# Side-chain swaps in an antibody against argininosuccinate lyase

The surface this antibody covers on bacterial argininosuccinate lyase is a patch of short strands and loops. Much of it is alanine, glycine and threonine, whose small side chains leave the backbone accessible, with charged residues to one side.

Target sequence: MRAIPALKGGLFVLLAISASAGPALAEDLTFTLNNATGAAVTEFYLSPANVDDWEENLLGNDALPAGTATDVTVADGRTTCLYDIKTVFKDGDEVDDRGIDLCQLGAYTIHE

The binder is an antibody Fv, with heavy (VH) and light (VL) variable domains.

Starting design: VH: EVQLVESGGGLVQPGGSLRLSCAASGFTFGDYDMNWVRQAPGKGLEWVSYISPRGKRKYYADSVKGRFTISRDNAKNSLYLQMNSLRAEDTAVYYCARRTLYETPEKMFFLLDYWGQGTLVTVSS VL: DIVMTQSPLSLPVTPGEPASISCRSSQSLLFSNGNTLLDWYLQKPGQSPQLLIYLASNRFSGVPDRFSGSGSGTDFTLKISRVEAEDVGVYYCMQNYWDITFGQGTRLEIK

Backbone model:
Amino acid sequence: MRAIPALKGGLFVLLAISASAGPALAEDLTFTLNNATGAAVTEFYLSPANVDDWEENLLGNDALPAGTATDVTVADGRTTCLYDIKTVFKDGDEVDDRGIDLCQLGAYTIHE
Amino acid sequence: EVQLVESGGGLVQPGGSLRLSCAASGFTFGDYDMNWVRQAPGKGLEWVSYISPRGKRKYYADSVKGRFTISRDNAKNSLYLQMNSLRAEDTAVYYCARRTLYETPEKMFFLLDYWGQGTLVTVSS
Amino acid sequence: DIVMTQSPLSLPVTPGEPASISCRSSQSLLFSNGNTLLDWYLQKPGQSPQLLIYLASNRFSGVPDRFSGSGSGTDFTLKISRVEAEDVGVYYCMQNYWDITFGQGTRLEIK
């Protein structure tokens, strides 16, 4: 025997329950990395915004030449969206950019 | 119209110093990369040095590293090359060149699109 | 360093005939986004270099249709379909993949 009491606000609660049938899976984040500077980028790092740890260089052994772009995939198995970004240029100069929402970002552009 | 005018070339003895200038007009100078390129008499082009729009990043060819210093004064629309410990092989016409970012909906790329007339540096005893 | 090698270094041409200049790089200039970071310059007698072709195959503004560029990877070609007297000068290929380097130049002259 099932008794379902009337819910305050009605249909919105039932829709939320139906939406839970497809739980969020950790998906790879993909974005375009644009180098809009006149200097080659030699290293590119991400860290989840609440983690004090830079992981592997996402450019691998390849540089990102001035005025070029490449696709970057974040395949770390997390569901978080906010990352801190570290960019290292050919001369060793580093630039940090914090709290970037990679879930909504189709492209990230490195500017002068 | 974009103009780049080099000056400061001349005759100097080996081991001496010289400072080249490049006066820019017709564009917002501080928004652009700048380069020096040289050409020895009867020879080809050789890139010498690069400076970023705000002067933070500077690169040099190995042949001049440690002896030449690139700089800019964006308030004066001027690019500079300080040349120290000059050698006979530094004898060349020195060009300043602007490097421009071009964007289309499909792609992005840099070009060395405007060059000055050059200034001659002669290193001879 | 990326070494750029041009051939021939001297190219005498009869007016109205085609010309072809080769440029080879010591490593690929094709970047993963499909751009080929190779440009061509012409230096006419007594003048500064001027941009002719960019990204291997694109004519810069004001460059006549008789000029064309081709190639990708490490082997590149500049062609002039019918040489005119005003085409006399030295042609340079340039890479912009990793630091700027130029080829040695190809001197085109009328014979």

All structures and binding effects here are computed predictions; none is measured in a laboratory. Numbering runs sequentially along each chain and follows no antibody scheme. Binder residues carry the label VH or VL, and unlabelled residues belong to the target. Each round makes one swap in the current lead, the best design so far, and is compared with it.

## Round 1: VL D99Q

VL Asp99, in CDR-L3, forms a salt bridge with Lys90. Would the D99Q variant be preferred over the current lead for engaging the target?

Prediction: No, the current lead binds far better. The variant has no reliable pose, so its contacts are unknown. Glutamine is polar but neutral, which suggests that the lost charge matters.

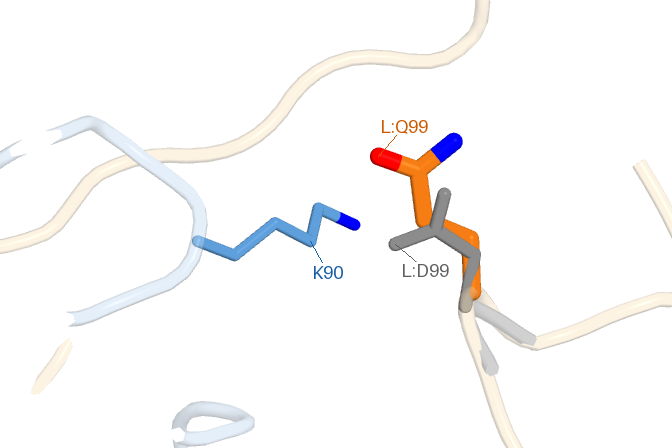
VL D99Q laid onto the earlier pose near Lys90, with the old side chain gray, the new one orange and the target blue. Dashes in these pictures mark polar contacts in a single prediction; only those that persist from model to model count as bonds in the text.

## Round 2: VH R57S

VH Arg57, in CDR-H2, rests against Phe89 and forms salt bridges with Asp93 and Glu112. True or false: R57S would outperform the current lead.

Prediction: False, it would underperform by a wide margin. Its placement on the target is uncertain. Serine probably lacks both the reach and the charge to serve this acidic corner.

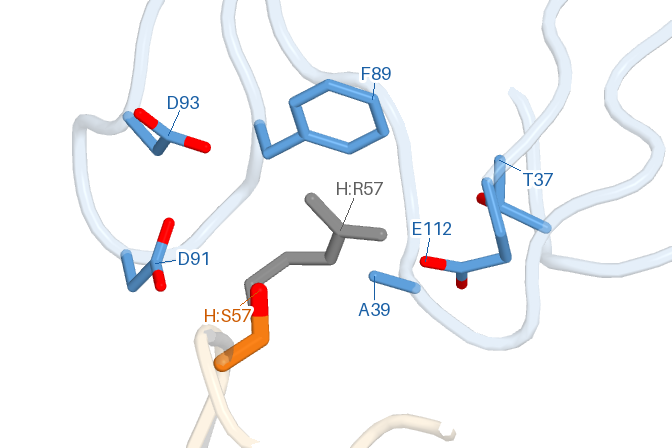
VH R57S laid onto the earlier pose, near Phe89, Asp93 and Glu112.

## Round 3: VL D99S

Serine now replaces VL Asp99, the salt-bridge partner of Lys90. Does D99S make the antibody bind better?

Prediction: No, it binds worse. Again no dependable pose emerges. A small neutral side chain fails to replace aspartate, as a longer one does, pointing to charge as the common factor.

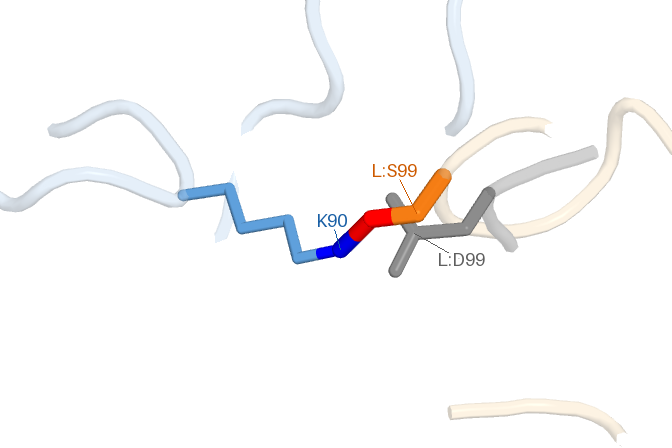
VL D99S beside Lys90.

## Round 4: VH Y59N

VH Tyr59, in CDR-H2, lies against Ala39 and Asp91. Would swapping in asparagine be an upgrade for binding?

Prediction: No, more of a wash. Asparagine keeps no consistent contact with the target, so the ring's packing seems to contribute little.

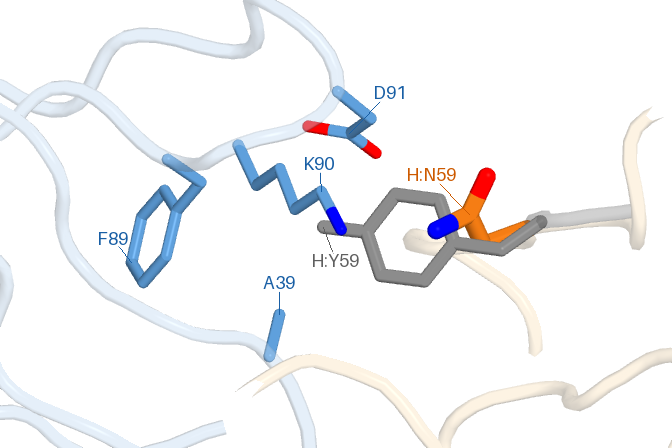
VH Y59N near Ala39, Phe89, Lys90 and Asp91.

## Round 5: VL W98R

VL Trp98, in CDR-L3, covers Ala40, Thr42, Ala63 and Lys90. Is this binder improved by W98R?

Prediction: It appears not; binding worsens. The variant cannot be placed with confidence. Arginine gives up a broad nonpolar face and may put positive charge near Lys90, and either could explain the loss.

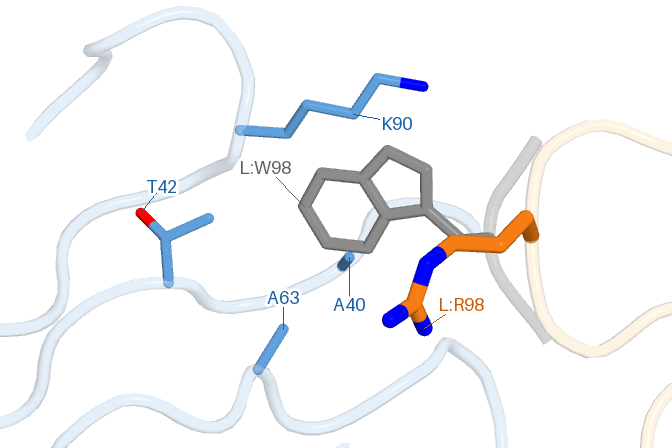
VL W98R with Ala40, Thr42, Ala63 and Lys90.

## Round 6: VL N33D

VL Asn33, in CDR-L1, only grazes Thr68 and Ala69. Would one anticipate N33D to bind less well than the current lead?

Prediction: No, one would anticipate better binding, and N33D joins the current lead. The aspartate settles against Thr68 and hydrogen-bonds to the Ala69 backbone, while VH Met108 gains contact with Asn35. A carboxylate is a stronger acceptor than an amide of similar size, which probably suits this strand's backbone.

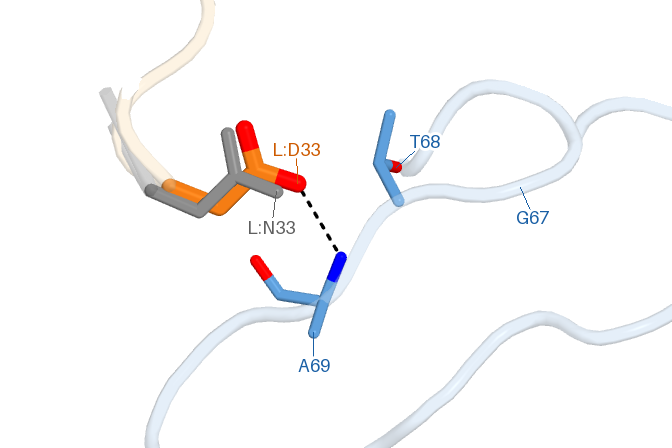
VL N33D beside Gly67, Thr68 and Ala69.

## Round 7: VH L101F

VH Leu101, in CDR-H3, touches Ala36. Would L101F be preferred over the current lead?

Prediction: No, neither binds better. Phenylalanine meets the same alanine, and its extra bulk apparently finds nothing more to cover.

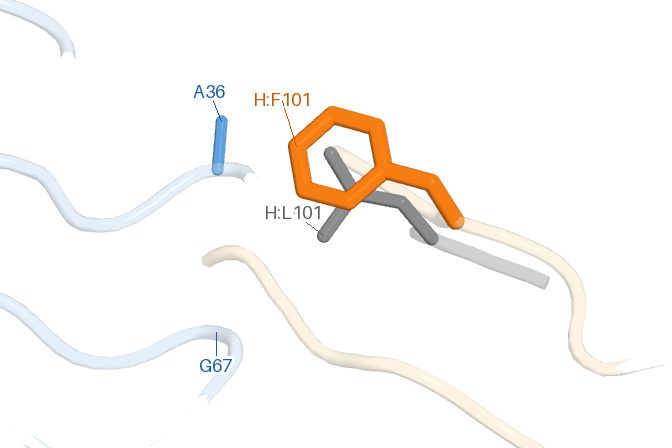
VH L101F near Ala36 and Gly67.

## Round 8: VL D33M

VL Asp33 contacts Thr68 and bonds to the Ala69 backbone. True or false: D33M would outperform the current lead.

Prediction: False, it would underperform. Methionine reaches Thr70 instead. Elsewhere, VH Phe110 loses Ala36, and VH Asp33 no longer sits near the like-charged Glu112. Nonpolar packing seems a poor trade for the backbone hydrogen bond.

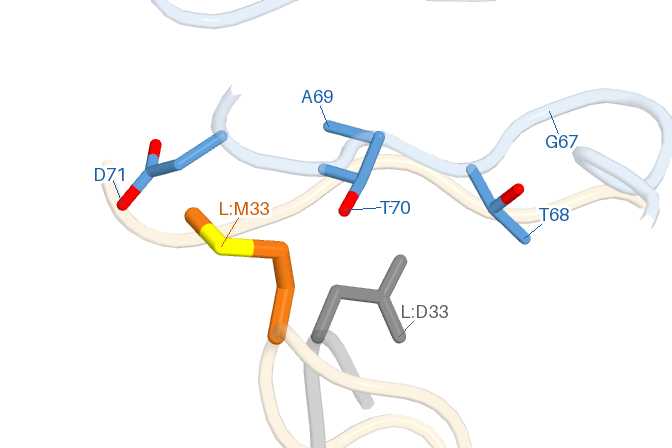
VL D33M alongside Thr68, Ala69 and Thr70.

## Round 9: VL D33I

Branched isoleucine now replaces VL Asp33, which holds Thr68 and the Ala69 backbone. Does D33I improve binding?

Prediction: No, it binds worse. Isoleucine finds no lasting contact, and VH Met108 loses Asn35, Ala36 and Thr68. VH Tyr32, VH Arg54 and VH Leu101 pick up Pro5, Leu7 and Gly9, respectively, without making up the difference. As with methionine, the missing acceptor is a likely cause.

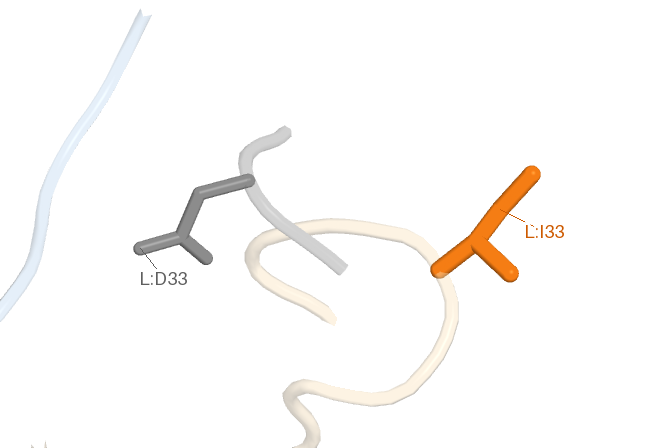
VL D33I with the old binder laid onto the new pose, and no target residue close enough to draw.

## Round 10: VH Y50L

In the current lead, VH Tyr50 of CDR-H2 lies on Gly38 and hydrogen-bonds to Glu112. Would Y50L be an upgrade?

Prediction: No, a downgrade. Leucine merely brushes Gly38 and has no hydroxyl to offer Glu112. A flat ring probably fits better over glycine, though this swap cannot separate the roles of ring and hydroxyl.

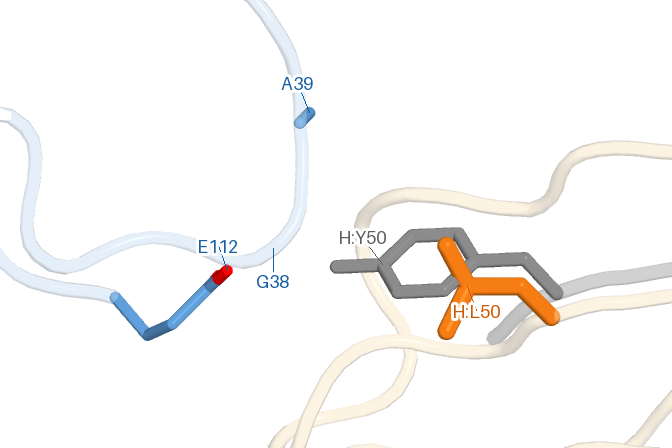
VH Y50L near Gly38, Ala39 and Glu112.

## Round 11: VH R99W

VH Arg99, in CDR-H3, hydrogen-bonds to the Gly38 backbone. Is the binder improved by R99W?

Prediction: It appears so, and R99W joins VL N33D in the current lead. Tryptophan keeps the hydrogen bond and also packs against Gly38. VH Tyr50 gains Ala39, and VL Phe31 gains Thr70. Indole offers a donor and a flat face together, which likely suits a residue with no side chain in the way.

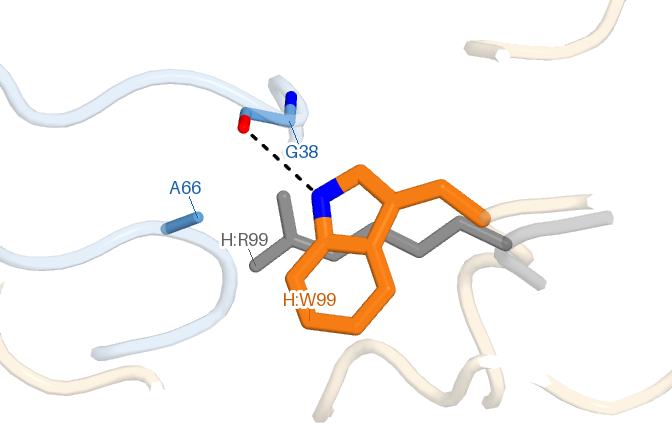
VH R99W beside Gly38 and Ala66.

## Round 12: VL N35Q

VL Asn35, in CDR-L1, makes only glancing contact with Gly67. Would one anticipate N35Q to bind less well than the current lead?

Prediction: No, comparable binding is anticipated, and the swap is not kept. The longer glutamine hydrogen-bonds to the Gly67 backbone, but ordering a flexible side chain may cost as much as the bond returns.

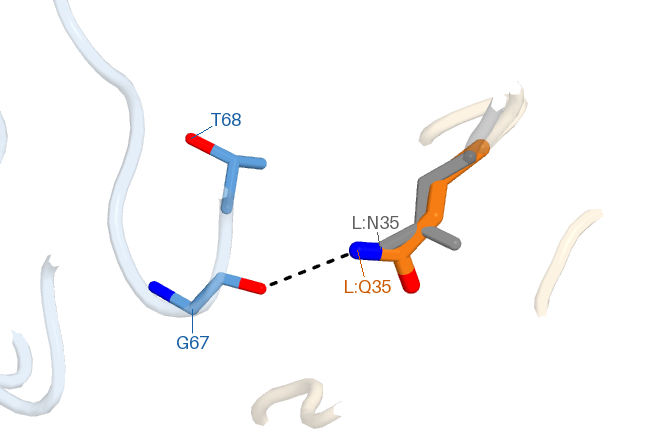
VL N35Q near Gly67 and Thr68.

## Round 13: VL D99N

VL Asp99, still paired with Lys90, is exchanged for its amide counterpart. Would D99N be preferred over the current lead?

Prediction: No, the current lead binds better. Asparagine hydrogen-bonds to Lys90, but the salt bridge is gone. With shape nearly unchanged, this is the clearest sign that charge matters here.

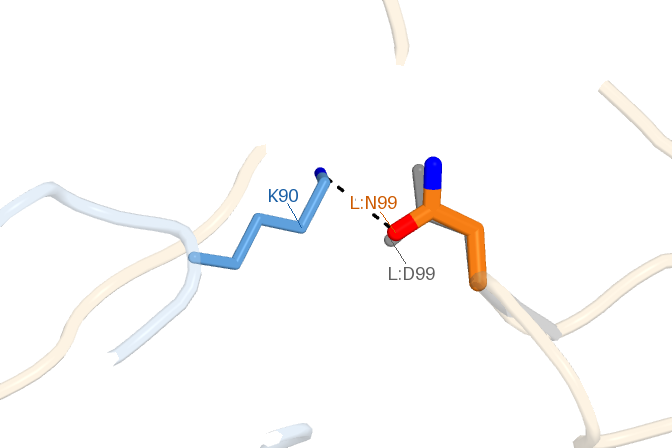
VL D99N beside Lys90, with the old binder laid onto the new pose.

## Round 14: VH S52R

VH Ser52, in CDR-H2, sits just within reach of Glu112. True or false: S52R would outperform the current lead.

Prediction: False, it would underperform badly. Yet arginine touches Thr37, bonds to the His111 backbone and forms a salt bridge with Glu112. VH Tyr50 gains a bond to the Gly38 backbone, and VH Pro53 and VH Arg54 meet Leu7. Meanwhile VH Pro53 and VH Asp33 part from Glu112, and VL Phe31 loses Thr70. Crowding is possible, but these contacts do not explain so large a drop.

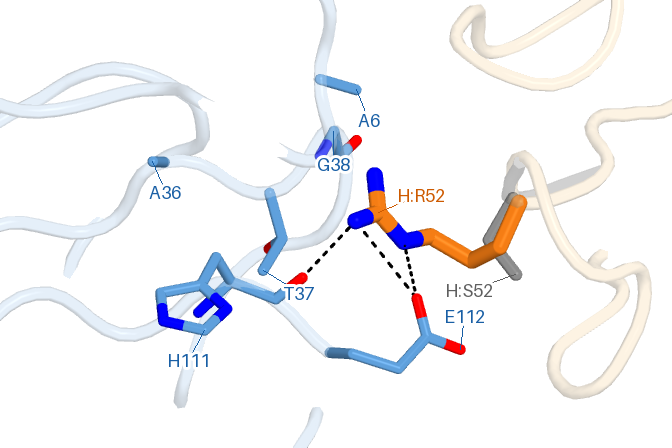
VH S52R near Thr37, His111 and Glu112, with the old binder laid onto the new pose.

## Round 15: VH D33Y

VH Asp33, in CDR-H1, sits close to Glu112, another negative charge. Does D33Y make the antibody bind better?

Prediction: No, it binds worse. Tyrosine contacts Ala6, Thr37, Gly38 and Glu112, hydrogen-bonding to Glu112 and the Gly38 backbone. VH Tyr50 also bonds to that backbone, VH Pro53 meets Leu7 and VH Leu101 meets Ile4, while VL Phe31 loses Thr70. The contacts leave the decline unexplained.

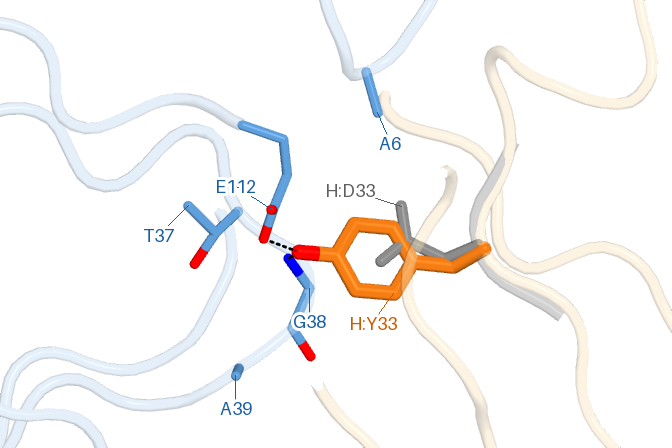
VH D33Y near Ala6, Thr37, Gly38 and Glu112, with the old binder laid onto the new pose.

## Round 16: VH F110M

VH Phe110, in CDR-H3, spans Ala36, Thr37, Gly38, Ala66 and Gly67. Would F110M be an upgrade?

Prediction: No, more of a wash. Methionine keeps Gly38, Ala66 and Gly67. New hydrogen bonds, from VH Asp33 to the Gly38 backbone and between the backbones of VH Phe109 and Gly67, may offset the lost packing.

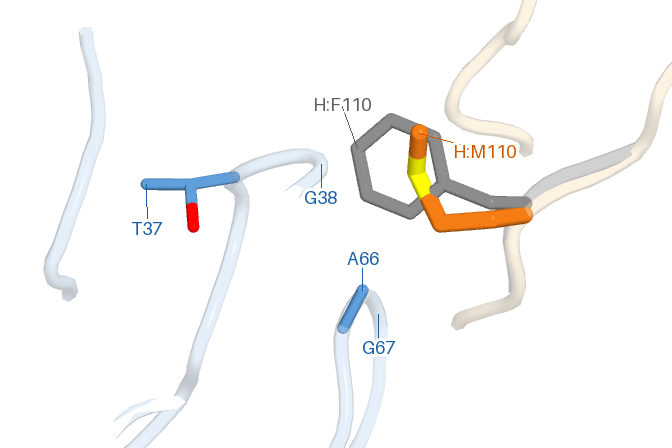
VH F110M near Thr37, Gly38, Ala66 and Gly67, with the old binder laid onto the new pose.

## The resulting design

The best design overall carries VL N33D + VH R99W. It is predicted to bind far better than the start, with a confidently modelled interface.

Final design: VH: EVQLVESGGGLVQPGGSLRLSCAASGFTFGDYDMNWVRQAPGKGLEWVSYISPRGKRKYYADSVKGRFTISRDNAKNSLYLQMNSLRAEDTAVYYCARWTLYETPEKMFFLLDYWGQGTLVTVSS VL: DIVMTQSPLSLPVTPGEPASISCRSSQSLLFSDGNTLLDWYLQKPGQSPQLLIYLASNRFSGVPDRFSGSGSGTDFTLKISRVEAEDVGVYYCMQNYWDITFGQGTRLEIK

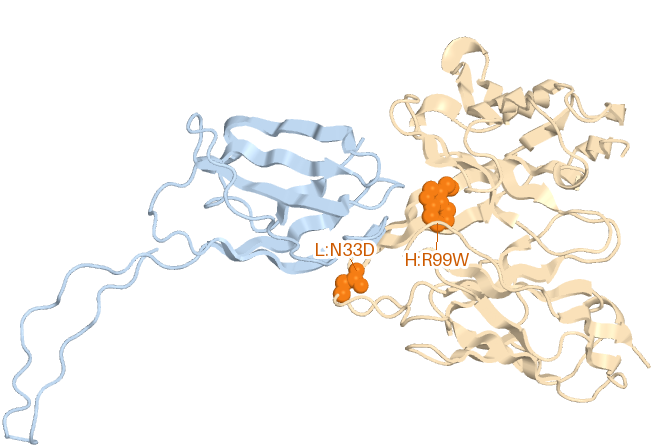
The whole final complex, with the target pale blue, the binder pale orange and the changed side chains as orange spheres.

## What this target wants from a binder

The predictions favor complementary charges at two places: VL Asp99 against Lys90, and long, positive VH Arg57 against Asp93 and Glu112. Along the exposed backbone, they favor a short acceptor, VL Asp33, at Ala69, and a flat donor, VH Trp99, at Gly38.

Aromatic cover is also favored, with VH Tyr50 over Gly38 and Ala39, and VL Trp98 over Ala40, Thr42 and Ala63. VH Met108, VL Phe31, VL Leu37 and VL Tyr97 add modelled packing but are untested. VH positions 59, 101 and 110 and VL position 35 each tolerate the one alternative tried.

The predictions argue against neutralizing VL Asp99, shortening VH Arg57 to serine, placing nonpolar residues at VL 33, or replacing VH Tyr50 with leucine or VL Trp98 with arginine. They also disfavor the bulky replacements tried at VH Ser52 and VH Asp33, where new contacts near Glu112 come with weaker predicted binding.